# Mutating a minibinder against a bacterial DUF2218 domain-containing protein

The target is a bacterial DUF2218 domain-containing protein: MPTSTAAVATDRGGRYIKQLCSHFSKKAESVYDESSGHTVFEFGEARMTATDTELRLEVSAADEPLLGRVEYVVADHLERFAARDGLTVEWRRDT

The starting minibinder is: MPDLAGMSDAEFRAFAEEFFAHPPRLPRREERRLERAIEREFRRRGELKDPRVRLILRAMFSW

The predicted pose of the binder on its target:
Amino acid sequence: MPTSTAAVATDRGGRYIKQLCSHFSKKAESVYDESSGHTVFEFGEARMTATDTELRLEVSAADEPLLGRVEYVVADHLERFAARDGLTVEWRRDT
Amino acid sequence: MPDLAGMSDAEFRAFAEEFFAHPPRLPRREERRLERAIEREFRRRGELKDPRVRLILRAMFSW
């Protein structure tokens, strides 16, 4: 199953997990706690984990185009929520 | 706006899949306009029953 990961340097990972999961829960199964989150879209899924210095994102989907869509949705929303931090997400595809 | 109606079936499908998987960086308003145009074109070609097309459209308009 195609997967992709990103590690974003931030000490606000827990805040961003809450913002992402709260937003996605409007139309997807999305749950979170203080340091982790999991969202299941019809077209793929995302897992999020935070430490004091890092937000780790792991996304997966049934094929490469669907994986690209999950990457876009997650990164677009994170970058908007974290606009004042100037974060960008760089994905690394697993083969 | 690309000429969607002028594309062959294969060209349009490839365009829609590429836009879906790798959205260009556009202002939100222009992105939305292109998404609606893609949906209208799938409808015009009678492709809305295709499971892949339905998944693409739901994933584009849900977020």

Every structure and outcome here is a computed prediction, and no binding has been measured.

## Arginine in place of Ala21, aspartate in place of Ser62

The binder's Ala21, on helix 1, rests on target Pro65, while Ser62, on helix 3, grazes target Lys27. What this pair produces is weaker predicted binding.

Arg21 only brushes target Glu64 and Pro65. Asp62 gains a backbone hydrogen bond to target Lys27, and the binder's Trp63 gains one to target His77 but leaves target Phe24. Lost packing may outweigh the new bonds, though neither mutation can be singled out.

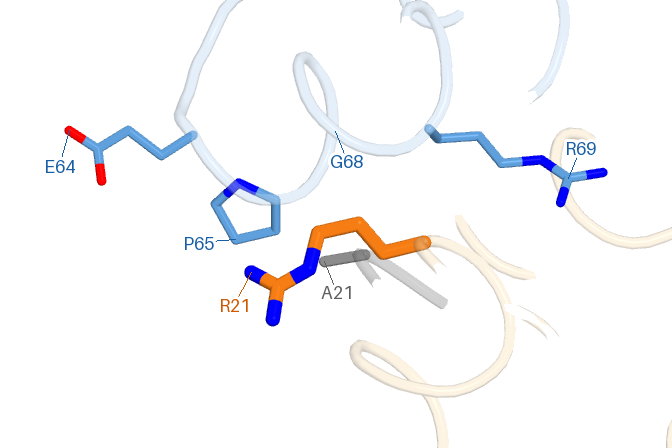
Arginine (orange) in place of Ala21 (gray), with target Glu64, Pro65, Gly68 and Arg69 in blue. In every panel, a dashed line is a polar contact in that particular model; the text counts only contacts that most of the models share.

## Histidine in place of Leu55

Leu55, on binder helix 3, lies against target Glu42, Phe43 and Leu66. Swapping in histidine is predicted to leave a much weaker binder. No reliable pose emerges, perhaps because a polar ring suits this largely greasy patch poorly.

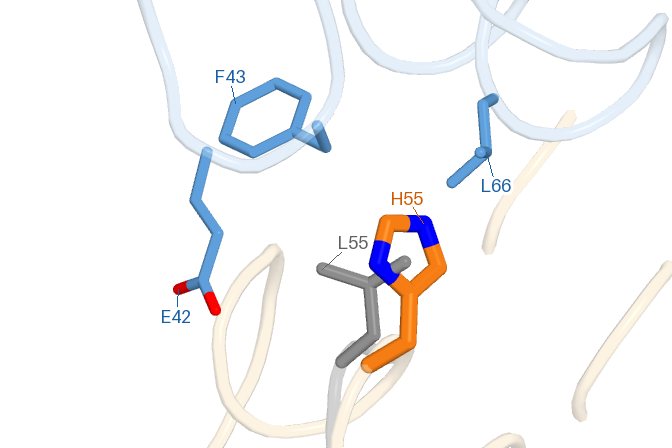
Histidine in place of Leu55, overlaid on the earlier pose, with target Glu42, Phe43 and Leu66.

## Methionine in place of Leu55

Methionine offers the same patch a flexible, unbranched hydrophobic chain. With it, the binder is expected to bind more loosely. Met55 keeps target Glu42 and Phe43 but misses Leu66, suggesting that leucine's shape matters along with its greasiness.

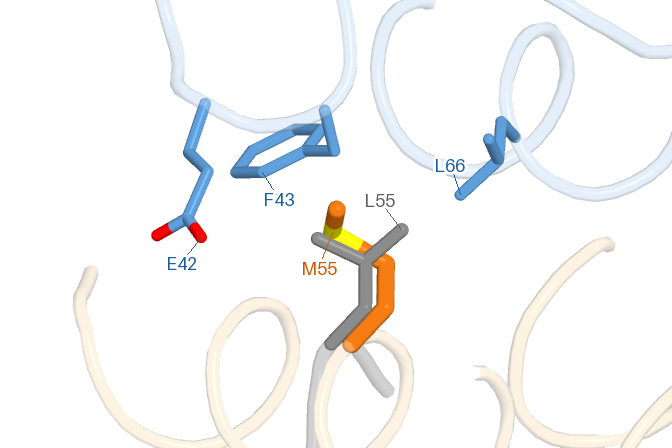
Methionine in place of Leu55, with target Glu42, Phe43 and Leu66.

## Proline in place of Phe20

Phe20, on binder helix 1, covers target Pro65, Leu66 and Arg69 and makes a backbone hydrogen bond to that arginine. What proline produces is weaker modelled binding.

Pro20 retains only the packing against Arg69. Binder Ala21 picks up target Gly68, and Trp63 forms a backbone hydrogen bond to target His77, but these apparently cannot make up for the ring. Proline may also strain the helix.

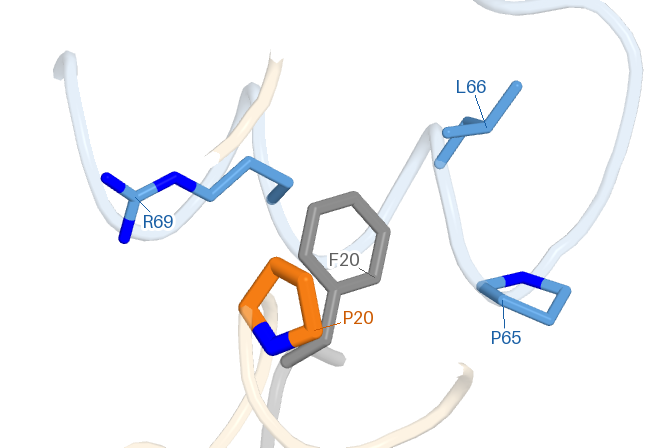
Proline in place of Phe20, with target Pro65, Leu66 and Arg69.

## Glutamate in place of Phe20, tyrosine in place of Arg28

This mutant changes the same ring along with Arg28, on binder helix 2, which sits near the like-charged target Arg80. Swapping in both leaves a far weaker binder in the prediction, with no dependable placement. A charge against target Pro65 and Leu66 is plausibly costly, but this mutant cannot separate the two effects.

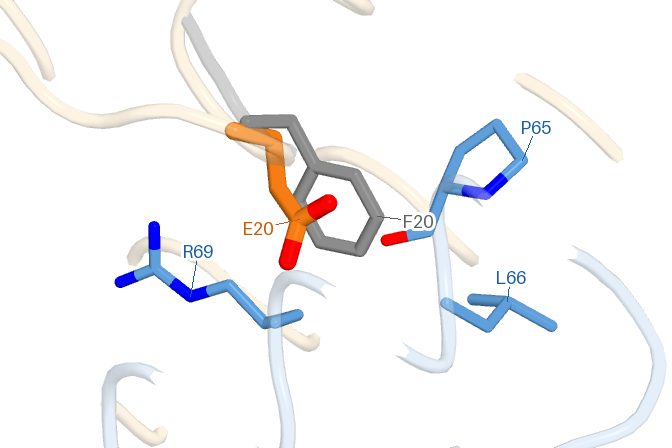
Glutamate in place of Phe20, overlaid on the earlier pose, with target Pro65, Leu66 and Arg69.

## Isoleucine in place of Arg58, threonine in place of Ala59

On binder helix 3, Arg58 forms a salt bridge with target Glu42, and Ala59 touches target Phe43. Once both are changed, the binder is predicted to bind much more loosely. Its position is uncertain. Losing the charge pair, putting a hydroxyl beside an aromatic ring, or both could be responsible.

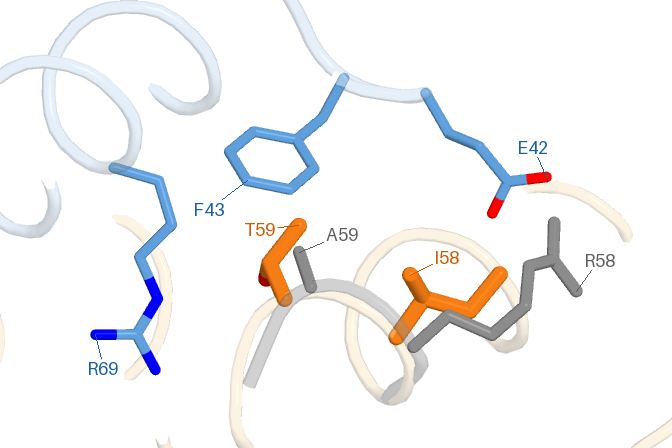
Isoleucine and threonine in place of Arg58 and Ala59, with target Glu42, Phe43 and Arg69.

## Tyrosine in place of Arg28

Here the binder's arginine near target Arg80 changes alone. What tyrosine produces is weaker computed binding. Tyr28 hardly reaches Arg80, and the contacts do not explain why removing an apparent repulsion hurts. The loss is smaller than with Glu20 alongside, which suggests that the glutamate adds its own cost.

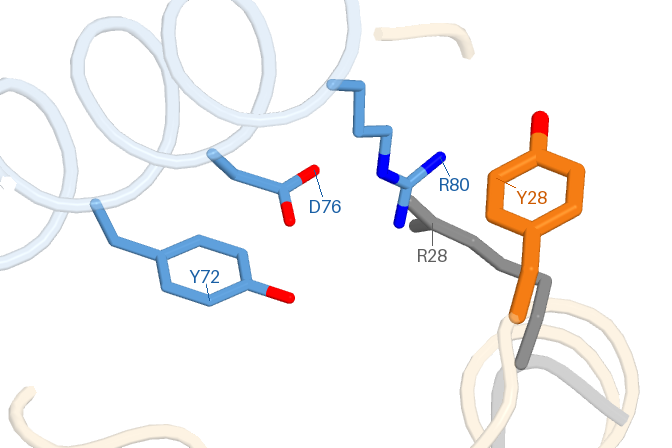
Tyrosine in place of Arg28, with target Tyr72, Asp76 and Arg80.

## Valine in place of Ala21

The binder's Ala21 meets target Pro65 with just a methyl group. Swapping in valine is expected to leave a weaker binder. Val21 touches the same proline and gains nothing, so its extra bulk or lower helix propensity may be the problem.

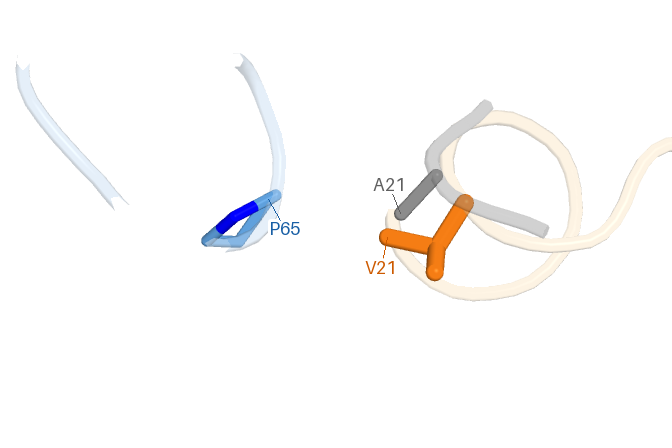
Valine in place of Ala21, with target Pro65.

## Serine in place of Arg52

Arg52, on binder helix 3, forms a salt bridge with target Asp63 and leans on target Leu66. Once serine is there, the binder is predicted to bind far more loosely. No trustworthy pose appears, probably because a short, neutral side chain can do neither job.

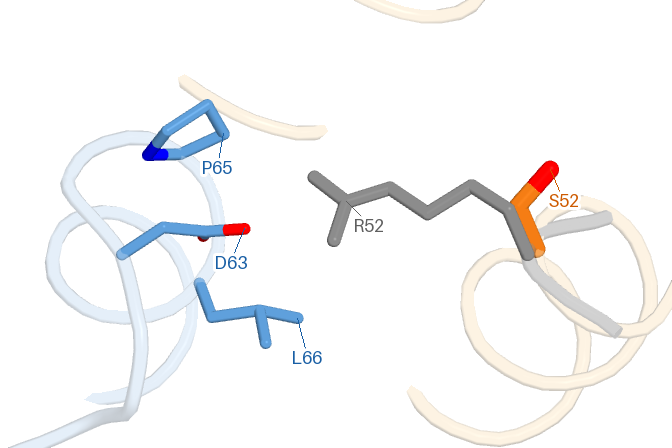
Serine in place of Arg52, with target Asp63, Pro65 and Leu66.

## Arginine in place of His22

His22, in the loop after binder helix 1, skims target Arg93. What arginine produces is tighter predicted binding, and this mutant replaces the starting sequence as the working design. Arg22 lies near Arg93, positive beside positive, so the contacts do not account for the gain.

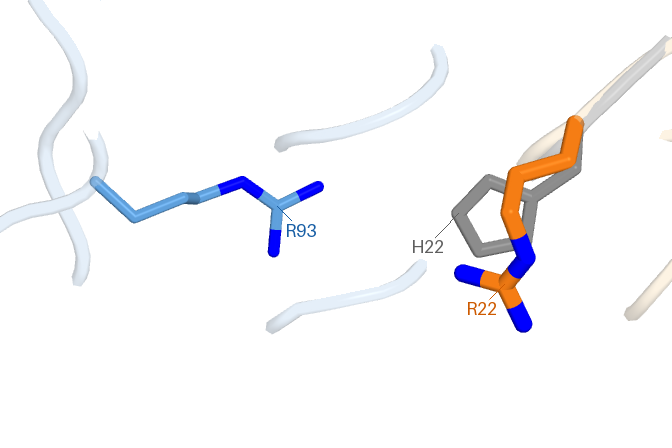
Arginine in place of His22, with target Arg93.

## Alanine in place of Arg52

In the working design, Arg52 still engages target Asp63 and Leu66. Swapping in alanine leaves a much weaker binder in the model, without a convincing pose. Alanine favors helices yet fares like serine, which points to the missing charge and reach as the cause.

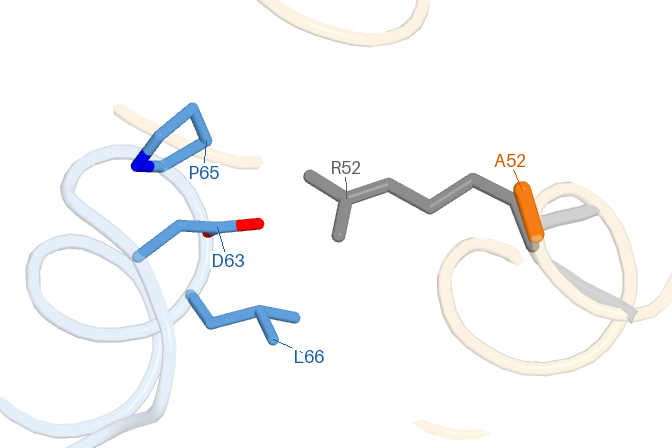
Alanine in place of Arg52, overlaid on the earlier pose, with target Asp63, Pro65 and Leu66.

## Glutamine in place of Phe20

A neutral amide now replaces the binder's ring over target Pro65, Leu66 and Arg69. With this mutation, the binder is expected to bind more loosely.

Gln20 hydrogen-bonds to the Pro65 backbone and keeps the Arg69 contacts, but no longer packs against Pro65 or Leu66. Binder Glu35 also loses its salt bridge to target Arg69. As with proline, hydrophobic coverage seems hard to replace.

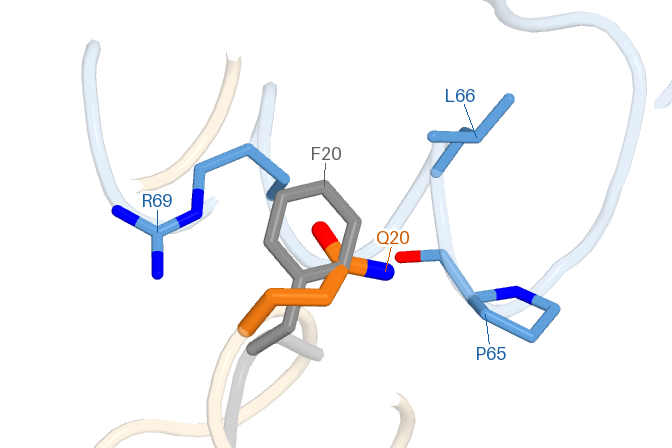
Glutamine in place of Phe20, with target Pro65, Leu66 and Arg69.

## Tyrosine in place of Leu55

This mutation enlarges the binder residue facing target Glu42, Phe43 and Leu66. What it produces is far weaker predicted binding, with no settled pose. The ring is probably too bulky, consistent with the preference for leucine's shape over histidine and methionine.

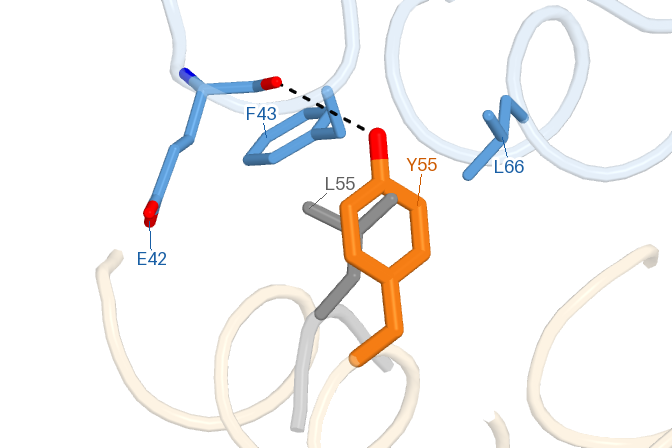
Tyrosine in place of Leu55, with target Glu42, Phe43 and Leu66.

## Histidine in place of Phe19, arginine in place of Glu39

Phe19, on binder helix 1, just brushes target Arg69, and Glu39, on helix 2, has no lasting target contact. Swapping in both is predicted to leave a stronger binder, and they join Arg22 in the working design.

His19 still only brushes Arg69, Arg39 finds no steady partner, and binder Glu35 loses its salt bridge to target Arg69. These contacts do not explain the improvement, and neither mutation can be credited alone.

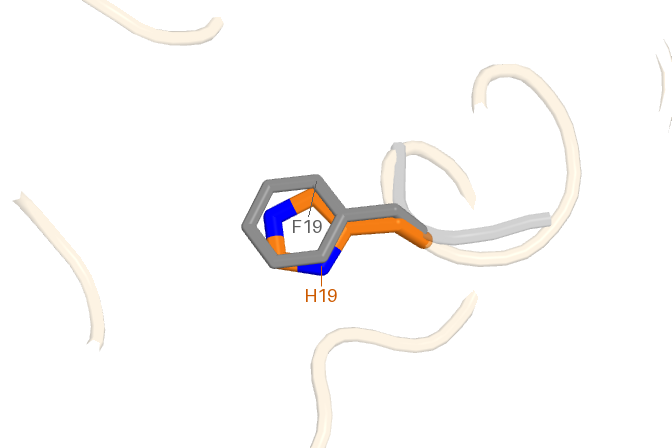
Histidine in place of Phe19, with no target residue near enough to draw.

## Tyrosine in place of Arg52, alanine in place of Leu55

Both binder residues touch target Leu66, with Arg52 also pairing with target Asp63 and Leu55 meeting target Glu42 and Phe43. Once they are replaced, the binder is computed to bind much more loosely and cannot be placed reliably. Losing a salt bridge and hydrophobic packing together is the likely reason.

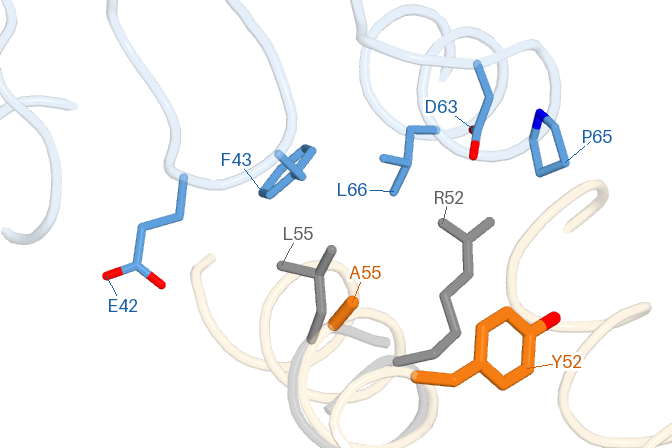
Tyrosine and alanine in place of Arg52 and Leu55, with target Glu42, Phe43, Asp63, Pro65 and Leu66.

## Arginine in place of Ala21

The binder's alanine on target Pro65 becomes arginine again, now in the updated working design and with Ser62 intact. What this produces is much weaker predicted binding.

Arg21 still lies against Pro65, while binder Arg22 moves away from target Arg93. The contacts hardly explain so large a drop, but all the mutants at position 21 are consistent with a preference for a small residue.

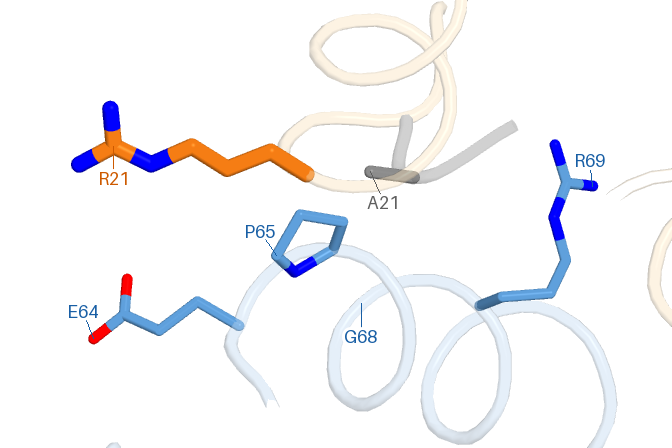
Arginine in place of Ala21, with target Glu64, Pro65, Gly68 and Arg69.

## Valine in place of Ala59

The binder's Ala59 sits against target Phe43. Swapping in valine is expected to leave a stronger binder, and it enters the working design.

Val59 reaches both Phe43 and Arg69 of the target. Binder Ser62 gains a backbone hydrogen bond to target Lys27, while Leu55 gives up its contact with Phe43. Valine probably fills spare room. The similarly shaped threonine may have suffered from its polarity or from the accompanying loss of Arg58.

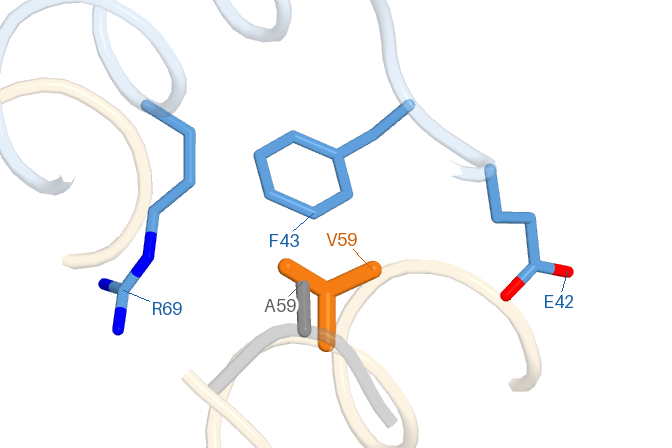
Valine in place of Ala59, with target Glu42, Phe43 and Arg69.

## Valine in place of Pro23

Pro23, in the binder's loop, rests on target Tyr72. Once valine takes over, the binder is predicted to bind far more loosely. Val23 keeps the Tyr72 contact, but binder Arg22 leaves the vicinity of target Arg93. Proline's rigidity may be what holds this loop in shape.

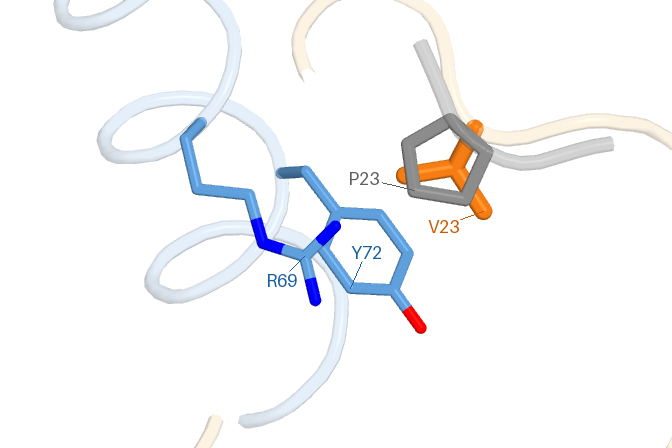
Valine in place of Pro23, with target Arg69 and Tyr72.

## The resulting design and what the target wants

The best design carries His19, Arg22, Arg39 and Val59. It is predicted to bind far better than the start, and its interface is modelled with confidence.

Its sequence is: MPDLAGMSDAEFRAFAEEHFARPPRLPRREERRLERAIRREFRRRGELKDPRVRLILRVMFSW

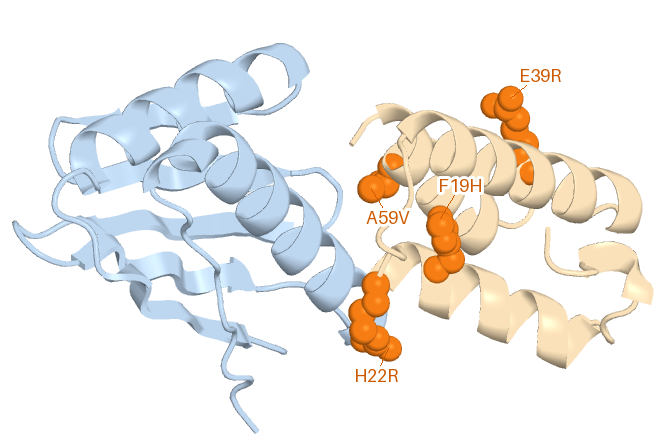
The final complex, with the target pale blue, the binder pale orange and the changed side chains as orange spheres.

The predictions favor well-fitted hydrophobic side chains on the binder: an aromatic at 20 over target Pro65, Leu66 and Arg69, leucine at 55 against target Glu42 and Leu66, and valine at 59 against target Phe43 and Arg69. They also favor a small alanine at 21 and proline at 23. Binder Trp63 nestles among target Phe24, Lys27, Ala28, Phe41, Phe43 and Val73, although no mutant tests it.

Among the binder's charges, they favor Arg52 opposite target Asp63 and, less certainly, Arg58 opposite target Glu42. Arg22, Arg28 and the His19 and Arg39 pair are preferred for reasons the contacts do not reveal, so nearby like charges are not automatically worth removing.

The changes they disfavor are polar residues or proline at 20, added bulk at 21, valine for the loop's proline at 23, short neutral residues at 52, and rings or methionine at 55.